The target was Beta-Ig-H3/fasciclin, a bacterial protein.

Target sequence: MATIIETIRNDARLNSLAVSLEKAGLAATLDGAGPYTLFAPDDTAYARMNFAEQLKDIPNLIETMNYHLVAEKLTAAQVSASDFISTENGKSLTVEHDEGEAVIDNAKIVSGDIECSNGIIHIIDNVFQPRLSGWYREDLS

Starting nanobody, numbered sequentially rather than by an antibody scheme: QVQLVESGGGLVQVGGSLRLSCVVSGSVDVIAYEGWYRQAPGKRREMVADINYYGNTNYAGSVKGRFTISRDNAKKTSYLQMNNVKPEDTGVYYCRLLSYGRYWGQGTQVTVSS

Folding the sequences together gives this model.
């Protein structure tokens, strides 16, 4: 069974993400022991706001890619049952429901539960933006 | 090899102030994110405050208006200024750094007493 990074490198939908993960220094992590969950924006998601261009800035790339990474294995059902998900960025993703469908920050899962030897991948329809999303949905104790 | 060392913790009275420091040692190409987290006994580690490469800051609702994160890039140091502390602020405070690697400090104890 392939690791998360091997799976991403071999998926024709995830070309921009593969480049971003290499540049962010996450390839070794995603080839390691895990467990991880990776929320994987596809090439269509990248195109929406020209994220390939926006993520040329290395500090932004690092912050953003780590916002897609979770240091535990979460199935799509477990994601849907959560209110908040802690990321490796440090900020949490917020999970809400729109007409019964889970919305994670600004994205929906389009192809979930892709099993890897060191975790799980959920392909999503938008790029998470830690500067815009994590602020308003953090736990307000 | 990158290390984060917190300091400045200790005993502080309710309503008092304390400043925590986190010094980054070792070679770091870029610091994309610095954060302060805390963990009270029996609770999960929670984000308190953070600051990114561009100076954008974020605060947990429970500390907003009382705590301030800042940094000195020349000293590779981040600070958490804790004002008007409450008993709920008691816990171990950790700094976090994002670069190409992800790093945690060892923690510094803050105890708020009446």
């Amino acid at each position: 069974m392939a690791t998360i990074i091997e799976t991403i490198r071999n998926d024709a939908r995830l070309n921009s993400l593969a480049v971003s993960l290499e540049k962010a220094g996450l390839a070794a992590t995603l080839d390691g022991a895990g467990p991880y969950t990776l929320f994987a924006p596809d090439d269509t998601a990248y195109a929406r706001m020209n994220f390939a261009e926006q993520l040329k800035d290395i500090p932004n790339l690092i912050e953003t890619m780590n916002y897609h990474l979770v240091a535990e294995k979460l199935t799509a059902a477990q994601v849907s049952a959560s209110d908040f998900i802690s990321t490796e960025n440090g900020k949490s993703l917020t999970v809400e429901h729109d007409e019964g469908e889970a919305v994670i920050d600004n994205a929906k899962i389009v192809s979930g539960d892709i099993e890897c030897s060191n975790g799980i991948i959920h392909i999503i329809d938008n790029v998470f933006q830690p500067r815009l999303s994590g602020w308003y949905r953090e736990d307000l104790s | 090899q990158v290390q984060l060392v917190e300091s400045g913790g200790g005993l502080v009275q309710v309503g008092g102030s304390l400043r925590l420091s986190c010094v980054v040692s070792g070679s770091v190409d870029v610091i994309a994110y610095e954060g302060w987290y805390r963990q009270a006994p029996g609770k999960r580690r929670e984000m308190v405050a953070d600051i990114n490469y561009y100076g954008n800051t974020n605060y947990a609702g429970s500390v907003k208006g009382r705590f301030t994160i800042s940094r000195d890039n020349a000293k590779k140091t981040s600070y958490l200024q804790m004002n008007n502390v409450k008993p709920e602020d008691t816990g171990v405070y950790y700094c976090r750094l994002l670069s190409y690697g992800r790093y945690w400090g060892q923690g510094t104890q803050v105890t708020v007493s009446s």

Every structure and outcome described here was computed, and none was confirmed by experiment.

## Round 1: S99L

The first swap, S99L, replaced a serine in the binder's CDR3 that only grazed target I62. It was predicted to be harmful, so the starting design remained the parent sequence. The variant could not be placed reliably on the target, perhaps because leucine was too large for this part of the loop.

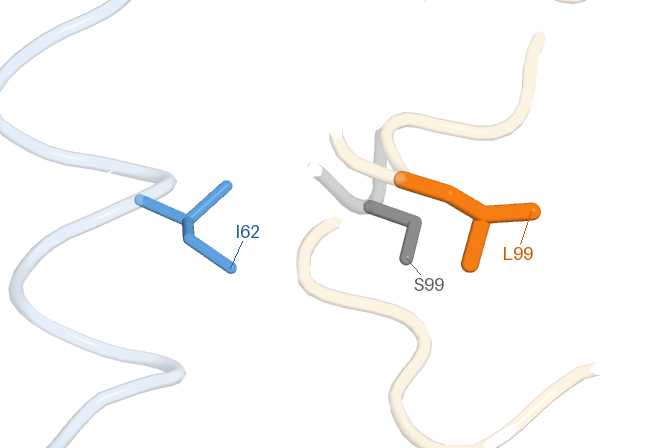
S99L near target I62, with the variant overlaid on the parent's pose, the old side chain in gray, the new in orange and the target in blue. These views use one predicted model apiece and draw its polar contacts as dashes; the description keeps to bonds found in a majority of the models.

## Round 2: N56I and N58D

In CDR2, N56I and N58D replaced asparagines that lightly touched target R131 and K91, respectively. The variant was predicted to bind far better and became the parent sequence. Binder I56 remained peripheral, but D58 formed salt bridges with both target residues, and binder D50 gained one with R131. Charge complementarity probably explained the gain, although neither swap was tested alone.

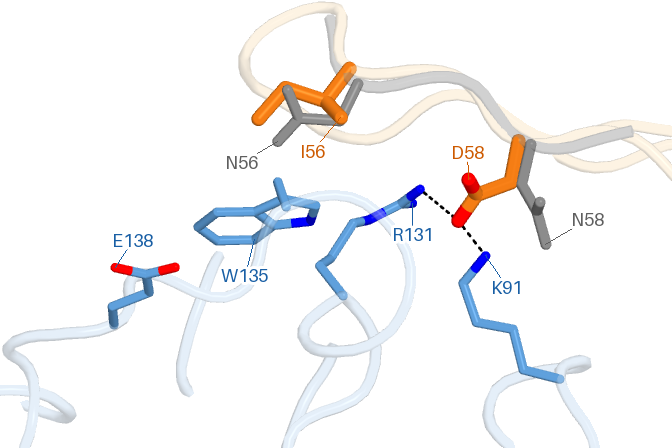
N56I and N58D with target K91, R131, W135 and E138.

## Round 3: Y53F and Y54F

Y53F and Y54F removed two hydroxyls from CDR2. Y53 had rested against target P59, while Y54 had packed against and hydrogen-bonded to target D57. The pair was predicted to be very harmful and was dropped. No dependable pose emerged, suggesting that at least one hydroxyl mattered.

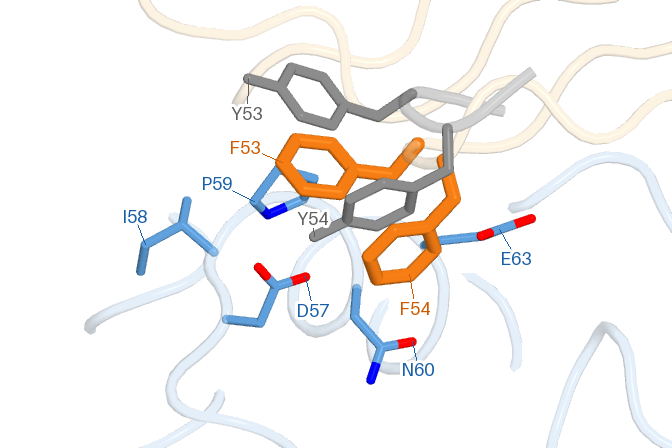
Y53F and Y54F overlaid on the parent's pose, with target D57, I58, P59, N60 and E63.

## Round 4: S99Y

S99Y put an aromatic ring in place of the serine brushing target I62. Predicted binding was far worse, and serine stayed. As with leucine, the binder's placement was uncertain, consistent with a position that tolerated little bulk.

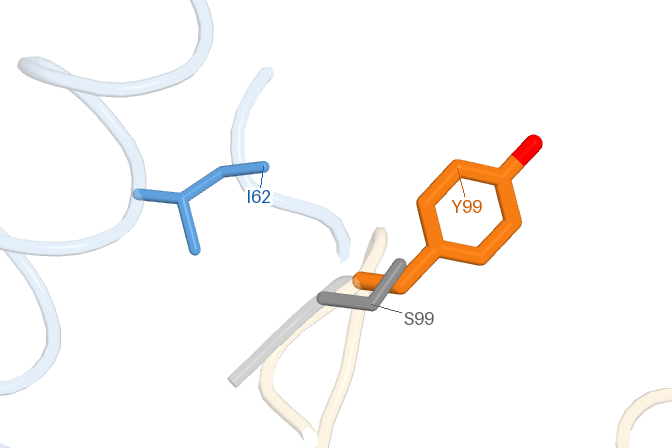
S99Y beside target I62.

## Round 5: Y54N and D58Y

Y54N replaced the tyrosine bonded to target D57, and D58Y replaced the aspartate bridging target K91 and R131. The combination was predicted to bind worse and was discarded. Binder N54 only skimmed target R131, and Y58 lay against target G134. Binder Y53 picked up a hydrogen bond to D57, which apparently did not offset the lost salt bridges.

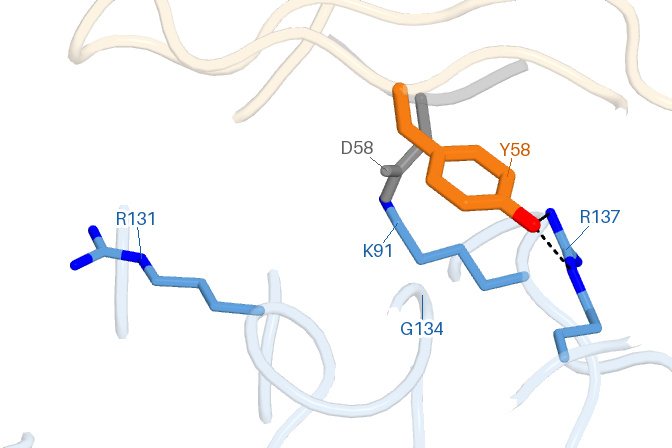
D58Y with target K91, R131, G134 and R137.

## Round 6: A32V and R102T

A32V enlarged a CDR1 alanine nestled against target P59 and I62. R102T removed a CDR3 arginine that had hydrogen-bonded to target T29, touched N66 and paired with E88. Together they were predicted to be harmful, and neither was kept. Binder V32 also reached target E63, while T102 scarcely met E88. The binder shifted and lost both salt bridges to target R131, a plausible cost that could not be assigned to either swap.

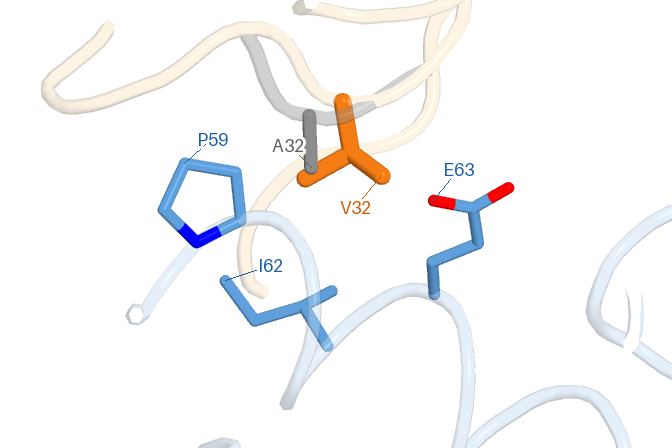
A32V with target P59, I62 and E63.

## Round 7: D58E and R102N

D58E lengthened the acid paired with target K91 and R131, while R102N replaced the arginine contacting target T29, N66 and E88. The variant was predicted to bind far worse and was set aside. Binder E58 bridged only to K91, N102 hardly reached E88, and binder D50 lost its bridges to K91 and R131. The charged cluster may therefore have depended on side-chain length as well as charge.

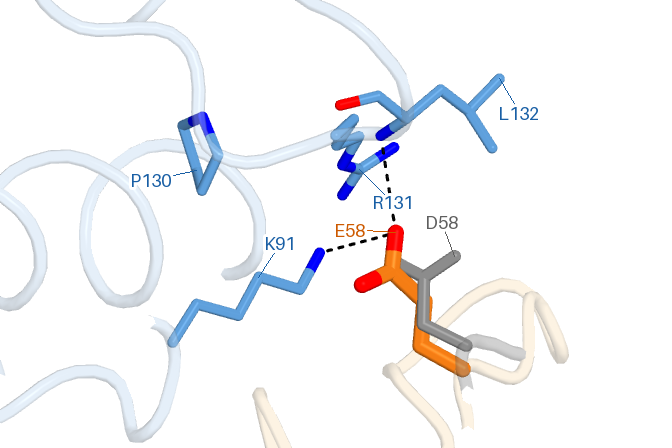
D58E with target K91, P130, R131 and L132.

## Round 8: Y54R and S99K

Y54R and S99K introduced positive charges where the binder had bonded to target D57 and grazed I62. They were predicted to be very harmful, leaving the parent sequence unchanged. There was no trustworthy pose to interpret, though the result fitted the earlier losses with larger residues at position 99.

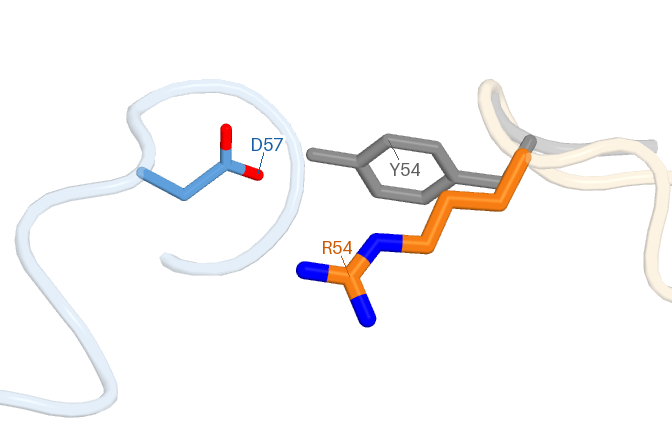
Y54R beside target D57.

## Round 9: L98V

L98V shortened a CDR3 leucine that lay against target N89. This swap was predicted to be harmful, so leucine was retained. Valine made only glancing contact with target I62 and N66, and binder D58 lost its bridge to target R131. Despite new packing by CDR1, leucine's reach seemed to seat the binder better.

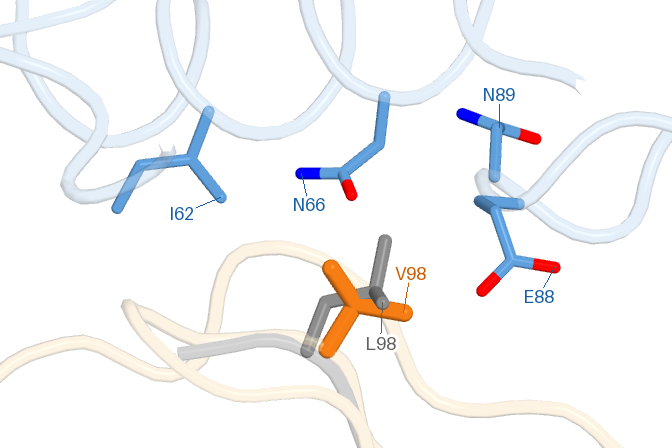
L98V with target I62, N66, E88 and N89.

## Round 10: D29E and Y54K

D29E altered a CDR1 residue with no stable target contact, and Y54K replaced the tyrosine bonded to target D57. The pair was predicted to be helpful and entered the parent sequence. Binder E29 still had no steady partner, and K54 only brushed D57. Binder Y53, however, now hydrogen-bonded to D57 and packed against it and target N60. This handover, also seen in round 5, may have paid off here because binder D58 was preserved.

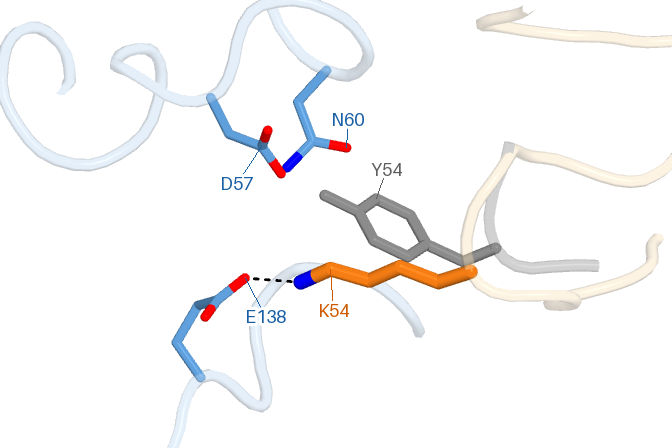
Y54K with target D57, N60 and E138.

## Round 11: R102S

R102S alone removed the arginine contacting target T29, N66 and E88. The variant was predicted to bind better and was carried forward. Serine made no lasting contact, but the pose shifted: binder V30 reached target I58, and binder Y33 engaged target N89 as L98 left it. The new seating apparently outweighed the lost salt bridge. This also hinted that the accompanying swaps had contributed to the losses in rounds 6 and 7.

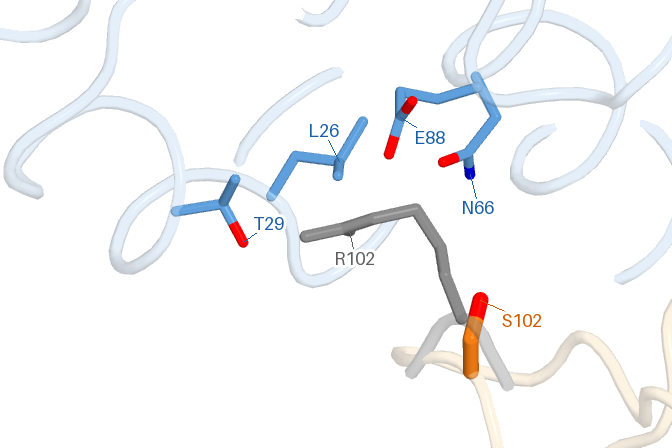
R102S with target L26, T29, N66 and E88.

## Round 12: D50I and S99R

D50I replaced a CDR2 aspartate that bridged target K91 and R131 but sat near the like charge of target E63. S99R enlarged the serine next to target I62. Predicted binding was far worse, and both were dropped. Binder I50 merely packed against K91, and R99 skimmed target A24 and I62. The pose moved, and binder D58 also lost its bridge to R131. Lost charge pairing, bulk at position 99 or both could have been responsible.

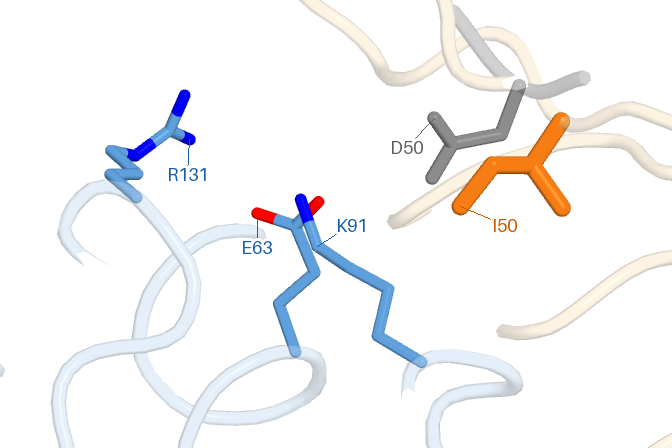
D50I with target E63, K91 and R131.

## Round 13: Y53F

Y53F removed the hydroxyl from a tyrosine that now hydrogen-bonded to target D57 and lay across D57, P59 and N60. The swap was predicted to be very harmful and was rejected. Phenylalanine kept the same packing partners, but the hydrogen bond vanished and the binder shifted. The hydroxyl thus appeared to anchor the pose.

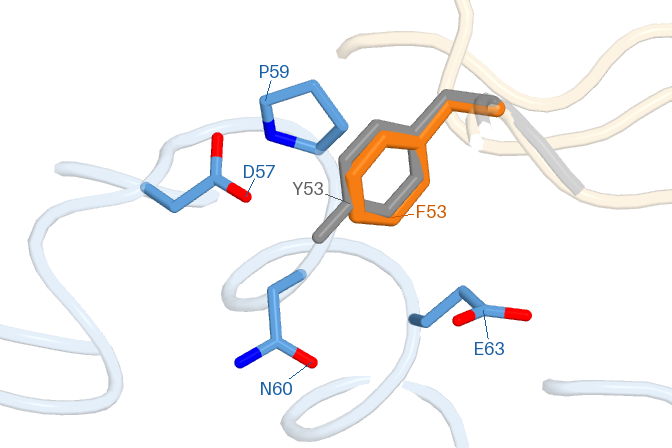
Y53F with target D57, P59, N60 and E63.

## Round 14: I31L and R96I

I31L changed a CDR1 residue in faint contact with target P59. R96I removed a CDR3 arginine that hydrogen-bonded to the target backbone at E88 and N89. The variant was predicted to bind far worse and was not kept. No reliable pose was found. Isoleucine's side chain cannot donate hydrogen bonds, a likely cause, although I31L may have contributed.

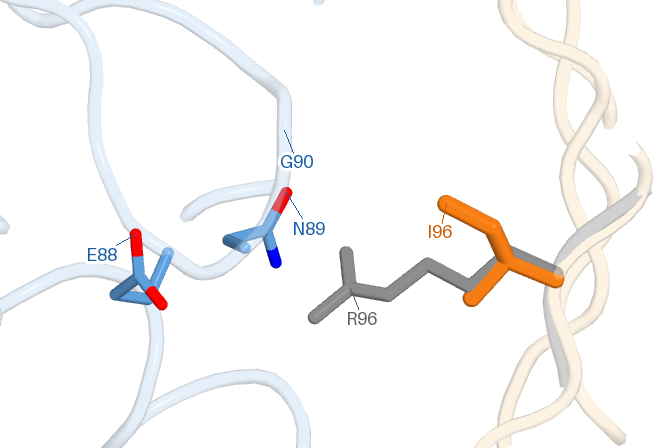
R96I overlaid on the parent's pose, with target E88, N89 and G90.

## Round 15: Y33T

Y33T shrank a CDR1 tyrosine that packed against target N89 and hydrogen-bonded to its backbone. It was predicted to be helpful and joined the parent sequence. Threonine settled against target E63, and binder N52 gained a hydrogen bond to that glutamate. The smaller side chain probably allowed a closer fit to the target helix.

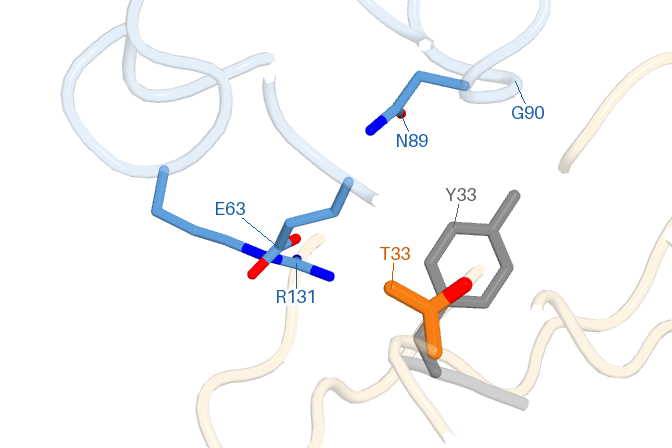
Y33T with target E63, N89, G90 and R131.

## Round 16: A32S

A32S added a hydroxyl to the alanine resting on target P59 and I62. It was predicted to be harmless but brought no clear gain, so alanine stayed. Serine kept the packing and added hydrogen bonds to the target backbone at P59 and E63. These may only have repaid the cost of stripping water from the hydroxyl.

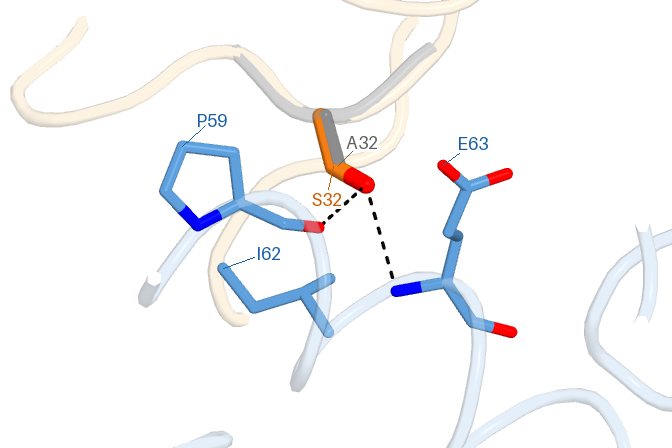
A32S with target P59, I62 and E63.

## The resulting design

The best design came from round 15 and carried D29E, Y33T, Y54K, N56I, N58D and R102S. It was predicted to bind far better than the start, with a confidently modelled interface.

Final sequence: QVQLVESGGGLVQVGGSLRLSCVVSGSVEVIATEGWYRQAPGKRREMVADINYKGITDYAGSVKGRFTISRDNAKKTSYLQMNNVKPEDTGVYYCRLLSYGSYWGQGTQVTVSS

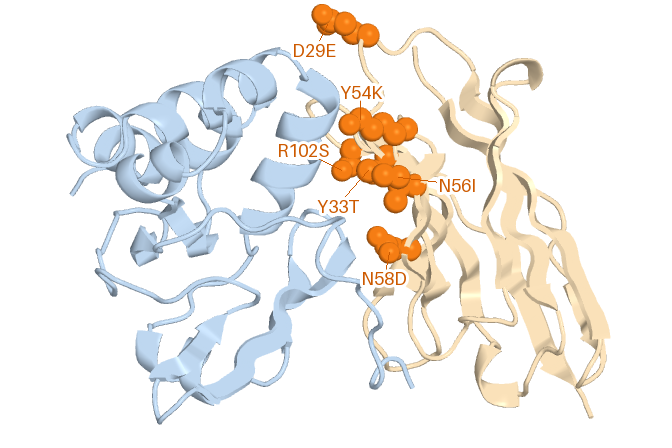
The final complex, with the target in pale blue, the binder in pale orange and the side chains that differ from the start as orange spheres.

The predictions favored aspartates at binder positions 50 and 58, facing target K91 and R131. They also favored a tyrosine at 53 to hydrogen-bond to target D57 and, less certainly, an arginine at 96 to hold the target backbone at E88 and N89. Binder V30, A32, L98 and Y100 supplied hydrophobic packing around target I62, while T33 and N52 met target E63. Framework residues Y37, M47 and K64 covered target G90, W135 and Y136.

Small side chains suited binder positions 32, 33, 99 and 102, and position 54 did not need a ring. The clearest changes to avoid were enlarging S99, shortening L98 and removing the Y53 hydroxyl. Replacing D50 or D58, even with glutamate at 58, was also disfavored, though that evidence came only from paired swaps.